# Nanobody contacts with the helix and strand faces of YloU

The site on YloU, an alkaline shock family protein from Actinomycetes, posed a mixed chemical problem. It combined a helix rich in small nonpolar residues, a neighboring strand, and loops bearing aromatic and charged side chains. A binder had to cover greasy surface without stranding polar groups away from water.

Target sequence: MSTIDQRHAPVNTEPMRQAFAHEAVVAMEADGDIRALGAAITVALCGHWEHDPPCPLAPHHTAAERFGAKIRLRVLFATDPAAEADVRGRIEGALARTGLNGPDGVTTRWQVHSARPSPVREDEAEHAERLVQA

Starting nanobody: QVQLQESGGGLVQAGGSLRLSCAASGTTFEIFGGGWYRQAPGKERELVAGILLFAPTKYADSVKGRFTISRDNAKNTVYLQMNSLKPEDTAVYYCAVILTRRRGGWRSDPYWGQGTQVTVSS

Predicted complex (target, then binder):
């Protein structure tokens, strides 16, 4: 009569990153620099060089496209699931700013119209995995 | 196929100066941010200086007033001018750059250089 080992599989209690996405629509002046939106988000998530890269809280990629007076943003990020709400709050807090001063003293101004969670797309799966392993 | 070429390291006497360069090639992307880190034997890697669009330049307290980070967009290069060097500055120096496309899209993760040795003799 054989003995079956019924011990539980080891449970990984260490935090593990998962991939998430956040979308936003922002109104921006025609001469505004869309890179300011990416800067605001990166500073909110990773700080201004206050720690070693990569971003310890949430490695991420920000895509921004201008459609007339609107900018469509998509942030793909990786974080511990327990930190997801904190990361989304920081993204929305960064977007709630009304502008940033650029390198030539020119201010880029914007107004967020909407921001919401979005699922990671199938065509983003490889990119998302790279962020998880960053 | 982004490639970073670090240069400017070497041996120098205390009080001397060196200029490190980190040039990005193999891309039409622009430098969005750049940083210099250093690691001495037996110590943790530390930020020396960082430069990022839309933010103030940052320096470690130990190098303020002696080191200057700068960026040359035309050459896609980040520089670290190191003056009044001390033996305590001896380390491997690594550059890190964050690249962006003109139409948007950038990553939080930098590209890293392979490191260049700086040795300051007394």
């Amino acid at each position: 009569m054989s003995t079956i080992d019924q011990r539980h599989a080891p449970v990984n209690t260490e935090p593990m990153r998962q991939a998430f996405a956040h979308e936003a629509v922002v109104a921006m002046e025609a001469d505004g620099d869309i890179r300011a939106l990416g800067a605001a988000i990166t500073v909110a998530l990773c700080g201004h060089w206050e720690h070693d890269p990569p971003c310890p809280l949430a490695p991420h990629h920000t895509a921004a496209e201008r459609f007339g007076a609107k900018i469509r943003l998509r942030v793909l990020f990786a974080t511990d699931p327990a930190a997801e709400a904190d990361v989304r709050g920081r993204i929305e807090g960064a977007l709630a700013r009304t502008g940033l001063n650029g390198p030539d003293g020119v201010t880029t101004r914007w107004q967020v119209h909407s921001a919401r969670p979005s699922p990671v797309r199938e065509d983003e799966a490889e990119h998302a995995e790279r962020l998880v392993q960053a | 196929q982004v490639q970073l070429q670090e240069s400017g390291g070497g041996l120098v006497q205390a009080g001397g100066s060196l200029r490190l360069s980190c040039a990005a090639s193999g891309t039409t992307f622009e430098i969005f941010g750049g940083g210099w880190y250093r690691q001495a034997p037996g110590k943790e890697r530390e930020l020396v200086a960082g430069i990022l669009l839309f933010a103030p330049t940052k320096y470690a307290d130990s190098v303020k007033g002696r080191f200057t980070i700068s960026r040359d967009n035309a050459k896609n290069t980040v520089y670290l001018q190191m003056n009044s060097l001390k033996p305590e500055d001896t380390a491997v120096y690594y550059c890190a750059v964050i690249l962006t496309r003109r139409r948007g899209g950038w990553r939080s993760d930098p590209y890293w250089g392979q490191g260049t040795q700086v040795t300051v003799s007394s």

Residues are numbered sequentially along each chain, without an antibody numbering scheme. All structures and binding effects were predicted by a model, and experiments might show something different. Each variant was built on, and compared with, the best design up to that point, called the working design.

## The three binding loops

The first variant combined Phe32 to Asn, Leu52 to Glu, Ser108 to Ala and Pro110 to Leu, and it underperformed in silico. These binder residues had touched the target's Ala39, His48, His60 and Pro53, respectively. The variant could not be placed reliably, so its contacts were unknown and no single mutation could be blamed.

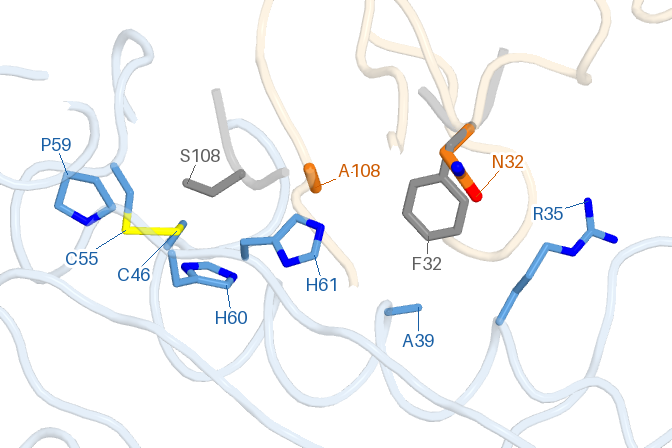
Phe32 to Asn and Ser108 to Ala, overlaid on the earlier pose near target Ala39 and His60, with old side chains gray, new ones orange and target residues blue. The close-ups each come from a single predicted structure, whose polar contacts are dashed; some don't hold up in repeat predictions, and the text doesn't count them.

Ser108 to Leu alone reduced predicted binding. This CDR3 serine had hydrogen-bonded to the backbone of target His60 through both its main chain and its hydroxyl. No dependable pose emerged for the leucine, which has no hydroxyl and may have been too bulky beside the strand.

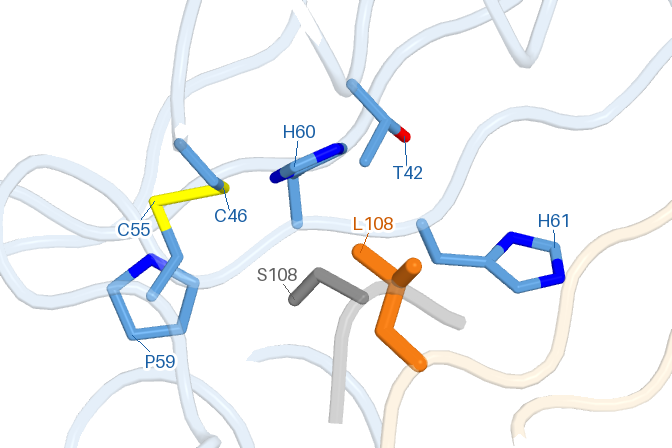
Ser108 to Leu, with target Pro59, His60 and His61.

## CDR2 and the helical face

Phe54 to Asp was expected to reduce affinity. The binder's ring had lain between the target's Asp33, Arg35, Ala36 and Ala39 on one side and Leu100 through Pro103 on the other. The variant's placement was uncertain, but a short carboxylate would probably cover this surface poorly and could be repelled by Asp33.

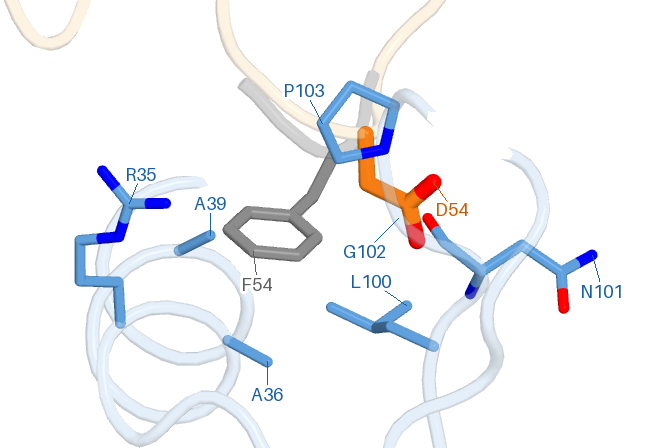
Phe54 to Asp, superimposed on the earlier pose beside target Arg35, Ala36, Ala39, Leu100 and Pro103.

Ala55 to Phe greatly improved predicted binding and entered the working design. The alanine had reached only target His48, whereas the ring also met Ala39, Val43 and Leu100, apparently filling a vacant hydrophobic patch. Binder Lys58 also gained a hydrogen bond to the backbone of His48.

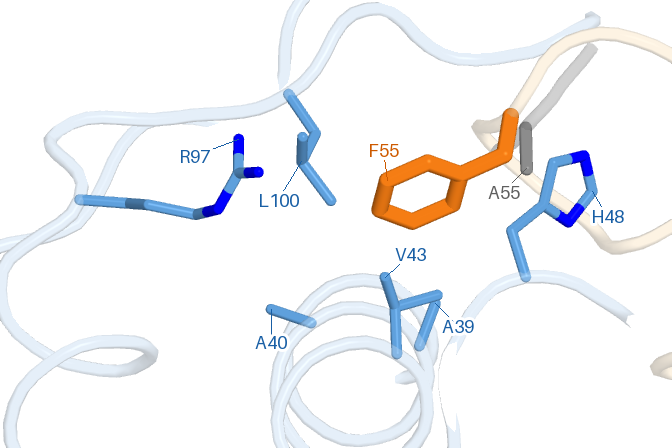
Ala55 to Phe among target Ala39, Val43, His48 and Leu100.

Phe55 to Val underperformed by a wide margin in silico. Like alanine, valine touched only target His48, and the Lys58 hydrogen bond disappeared. Hydrophobicity alone seemed insufficient without the reach of the ring.

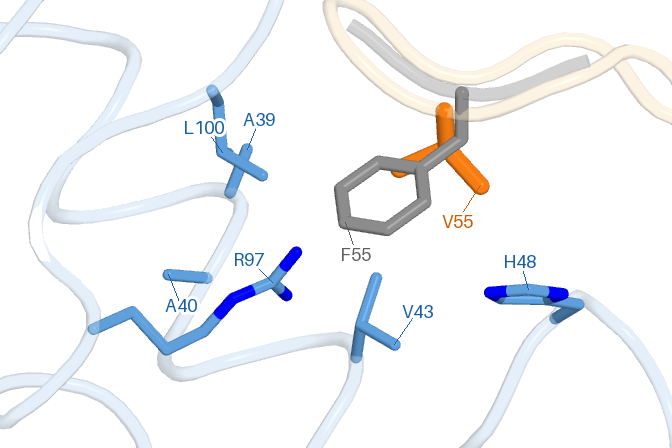
Phe55 to Val, with target Ala39, Val43, His48 and Leu100.

## CDR1 beside the tryptophan loop

Gly34 to Tyr sharply reduced predicted binding. The binder's glycine had only grazed target Trp49, and the variant had no trustworthy pose. A large ring may have crowded the interface or the nanobody itself, though the contacts could not establish this.

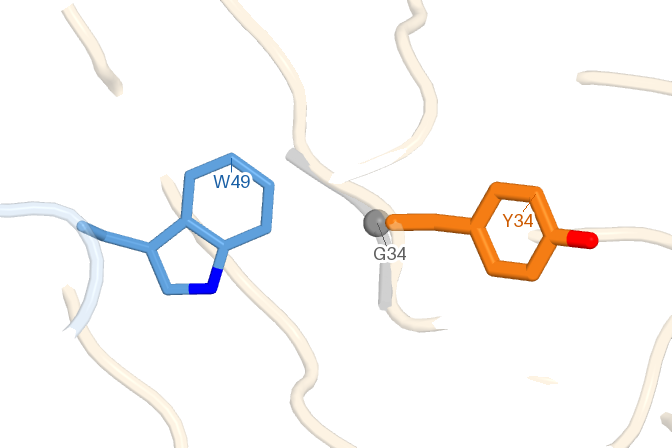
Gly34 to Tyr, overlaid on the earlier pose next to target Trp49.

## CDR3 and the strand edge

Pro110 to Ser was expected to enhance affinity and was carried forward. The proline had rested on target Pro53. The serine instead bonded to the backbone of His60 through its main chain and hydroxyl, and made a main-chain hydrogen bond to Arg130. Its amide hydrogen and hydroxyl, both absent from proline, plausibly suited a strand edge.

The whole nanobody shifted as well. Its Ser108 now paired with target Thr62, Tyr37 moved from target Trp49 and Pro53 to Leu57, and Leu52 gained target Ala39, while the salt bridge from binder Glu30 to target Arg35 was lost.

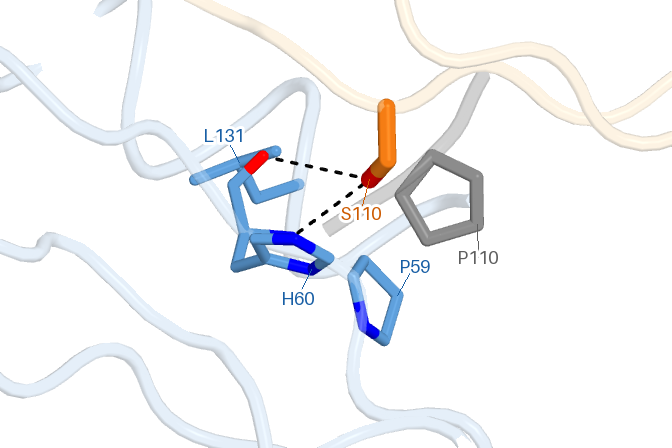
Pro110 to Ser near target Pro59, His60 and Leu131, with the old binder laid onto the new pose.

A variant with Phe55 to Ile, Ser108 to Gln, Asp109 to Phe and Tyr111 to Trp strongly underperformed in silico. In a displaced pose, Ile55 touched only target Val43 and His48, and Gln108 left the strand for Gly38 and Thr42. Phe109 and Trp111 found no stable partners, where Asp109 had bonded to target His61, His127 and Arg130, and Tyr111 had leaned on Arg130. Any of these losses could have contributed.

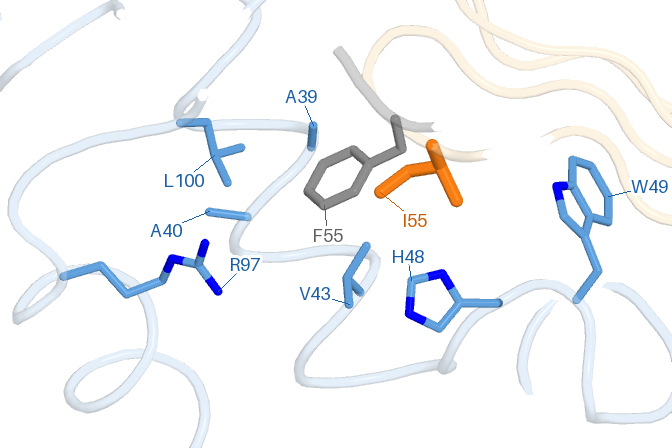
Phe55 to Ile, with target Ala39, Val43, His48 and Leu100.

Together, Ile51 to Leu, Gly104 to Asn, Gly105 to Glu and Arg107 to Tyr reduced predicted binding. Leu51 and Asn104 gained backbone hydrogen bonds with target Trp49 and Ala64, respectively, and Glu105 met His61. Tyr107 kept the arginine's contact with His61 but exchanged Ala63 for His127. The pose moved, however, returning binder Tyr37 to target Trp49 and Pro53. The added local contacts did not explain the decline.

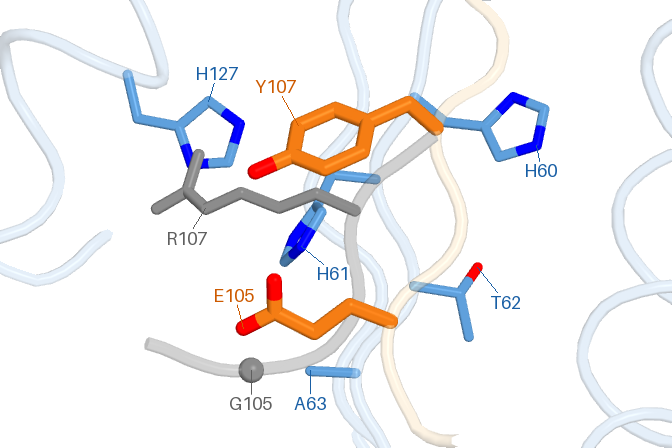
Arg107 to Tyr and Gly105 to Glu near target His61, Ala63 and His127, with the old binder laid onto the new pose.

Ser108 to Glu was expected to reduce affinity substantially. The serine's main chain had bonded to target His61 and Thr62, but the glutamate lay at Pro54 and Cys55 in a rearranged complex. As with leucine and glutamine, a larger side chain may have been hard to accommodate against the strand.

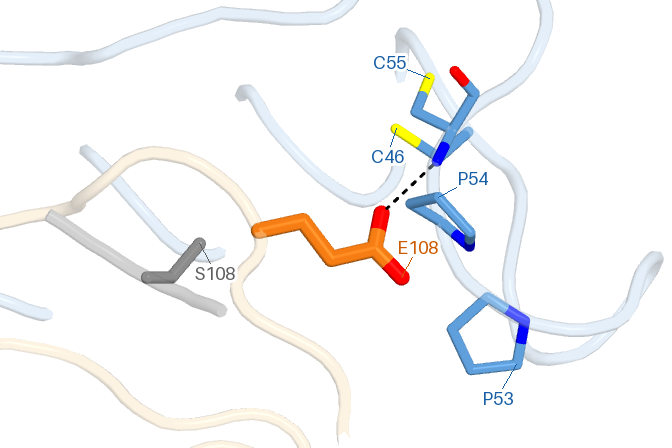
Ser108 to Glu near target Pro54 and Cys55, with the old binder superimposed on the new pose.

Predicted binding fell steeply with Phe55 to Ile, Trp106 to Ile, Arg107 to His and Tyr111 to Phe. Ile55 lacked the ring's contacts with target Ala39, Ala40 and Arg97. Ile106 lost the tryptophan's contact with Ile34, and its backbone partner slipped from Ala64 to Thr62. His107 traded Ala63 for His127, and Phe111 lost Arg130. Smaller side chains and an altered strand pairing were both possible causes.

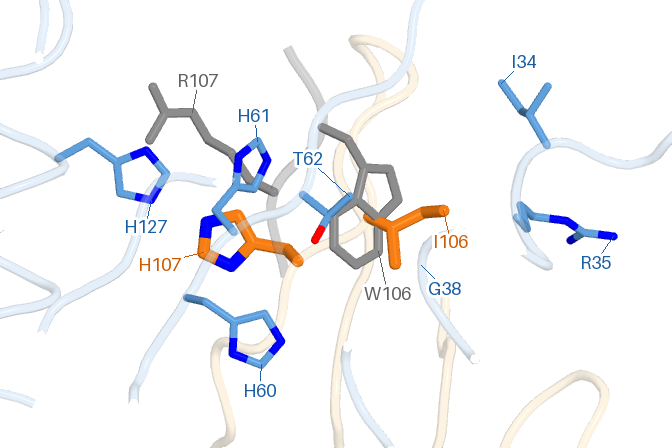
Trp106 to Ile and Arg107 to His near target Ile34, Arg35, His61 and Thr62, with the old binder laid onto the new pose.

Asp109 to Ala markedly underperformed in silico. The binder's carboxylate had formed hydrogen bonds with target His61 and His127 and a salt bridge with Arg130. Although the variant could not be positioned with confidence, a methyl group can make none of these bonds, which suggested that this polar cluster helped anchor CDR3.

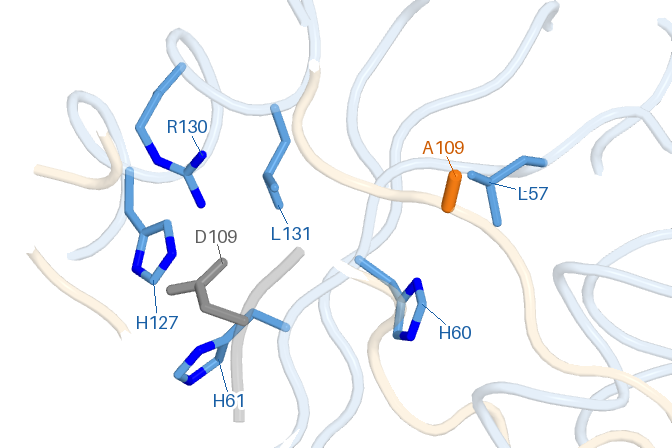
Asp109 to Ala, overlaid on the earlier pose with target His61, His127 and Arg130.

## The helical face and the histidine cluster

Phe54 to His greatly reduced predicted binding. The histidine gained a hydrogen bond to target Asp33 and kept Ala36 and Leu100, but lost Arg35, Ala39, Gly102 and Pro103 as the pose changed. Taken with the aspartate result, this implied that broad nonpolar coverage mattered more here than a polar bond.

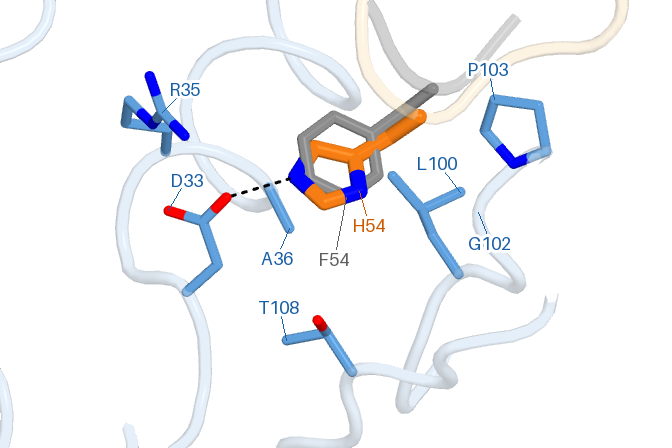
Phe54 to His beside target Asp33, Ala36, Leu100 and Pro103.

The combination of Phe32 to Tyr, Phe55 to Tyr, Gly104 to Thr and Asp109 to Glu was expected to reduce affinity considerably. In a shifted complex, Tyr32 lost target Arg35 and Gly38, while Tyr55 lost Ala40 and Arg97 and met His48. Thr104 gained a backbone bond to Ala64, but Glu109 left the histidines and only brushed Leu131. The added hydroxyls may have suited the helix poorly, though no mutation was isolated.

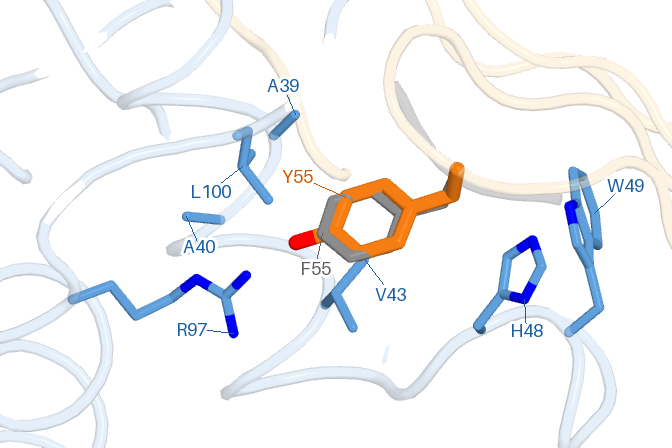
Phe55 to Tyr, with target Ala40, Val43, His48, Arg97 and Leu100.

A variant carrying Leu53 to Val, Thr100 to Ser, Arg107 to Tyr and Asp109 to Glu outperformed the working design in silico and replaced it. Val53 kept target Pro103 but released Arg35, and binder position 100 had no persistent contact before or after. Tyr107 retained His61 and Ala63 and added a hydrogen bond to Glu65. Glu109 kept the bonds to His61 and His127 and rested against Leu131, although the Arg130 salt bridge was gone.

The gain could not be assigned to one mutation. Both Tyr107 and Glu109 had appeared in underperforming variants, so their effects either depended on context or had been masked there.

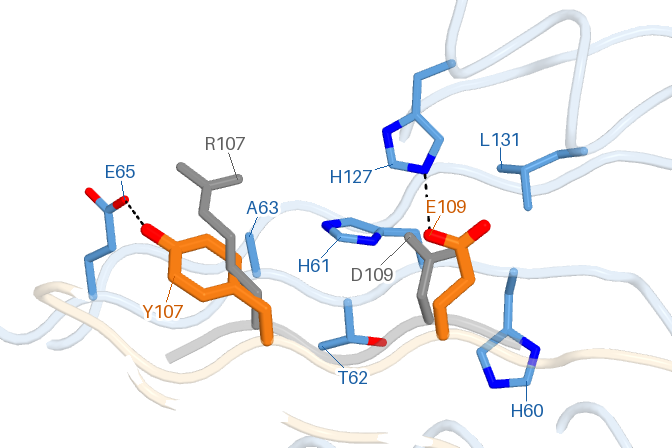
Asp109 to Glu and Arg107 to Tyr, with target His61, Ala63, Glu65, His127 and Leu131.

Leu52 to Arg caused a large drop in predicted binding. The leucine had nestled against target Ala39, Thr42, Val43 and Trp49. The arginine retained only Trp49, and binder Phe54 lost target Asn101 and Pro103 as the nanobody moved. A long, charged side chain probably fitted this mostly nonpolar surface badly.

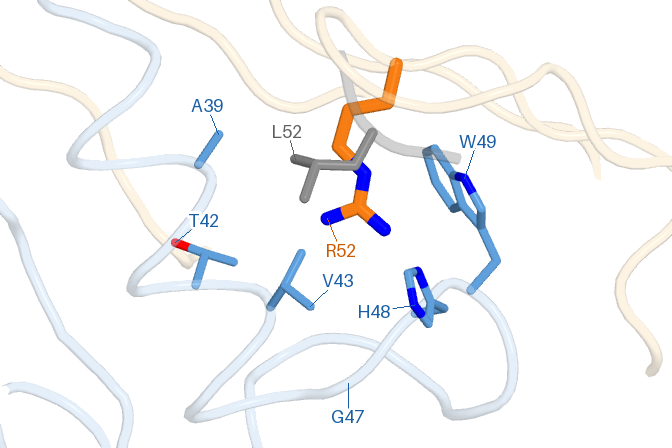
Leu52 to Arg, with target Ala39, Thr42, Val43 and Trp49.

With Tyr107 to Phe, predicted binding was essentially unchanged, and the tyrosine was retained. The ring still lay on target His61 and Ala63 but no longer reached Glu65, so that hydrogen bond appeared to contribute little.

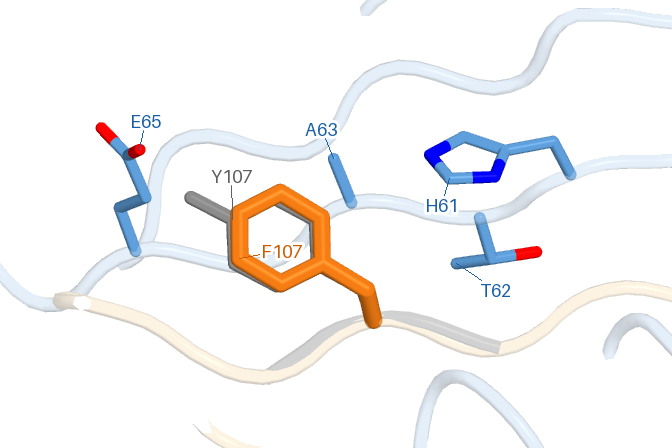
Tyr107 to Phe, with target His61, Ala63 and Glu65.

## The complete interface

The best design carried six mutations: Leu53 to Val, Ala55 to Phe, Thr100 to Ser, Arg107 to Tyr, Asp109 to Glu and Pro110 to Ser. It far outperformed the starting nanobody in silico, and its interface was modelled with confidence.

Final nanobody: QVQLQESGGGLVQAGGSLRLSCAASGTTFEIFGGGWYRQAPGKERELVAGILVFFPTKYADSVKGRFTISRDNAKNTVYLQMNSLKPEDTAVYYCAVILSRRRGGWYSESYWGQGTQVTVSS

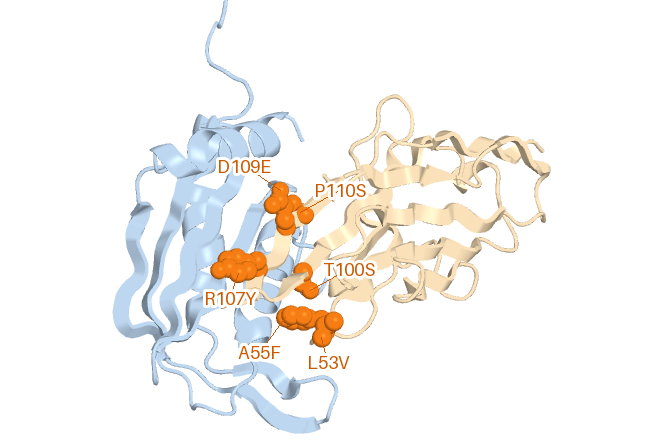
The final complex, with the target pale blue, the binder pale orange and side chains that differ from the start as orange spheres.

On the helical face, the predictions favored a hydrophobic CDR2: Leu52 against target Ala39, Thr42 and Val43, Phe54 between the helix and Pro103, and Phe55 reaching Ala39, Val43 and Leu100. Along the strand, they favored CDR3 backbone pairing, with binder Trp106, Ser108 and Ser110 bonded to target Ala64, Thr62 and His60, respectively. Small serines suited positions 108 and 110, and an acidic residue at 109 suited target His61 and His127. Either aromatic ring served at 107, while the need for tryptophan at 106 was not tested alone.

The predictions disfavored charge at binder position 52, polar residues at 54, short side chains at 55, bulk at 34 or 108, and loss of the carboxylate at 109. New hydrogen bonds seldom compensated when a variant gave up CDR2 packing or slid CDR3 out of this strand pairing.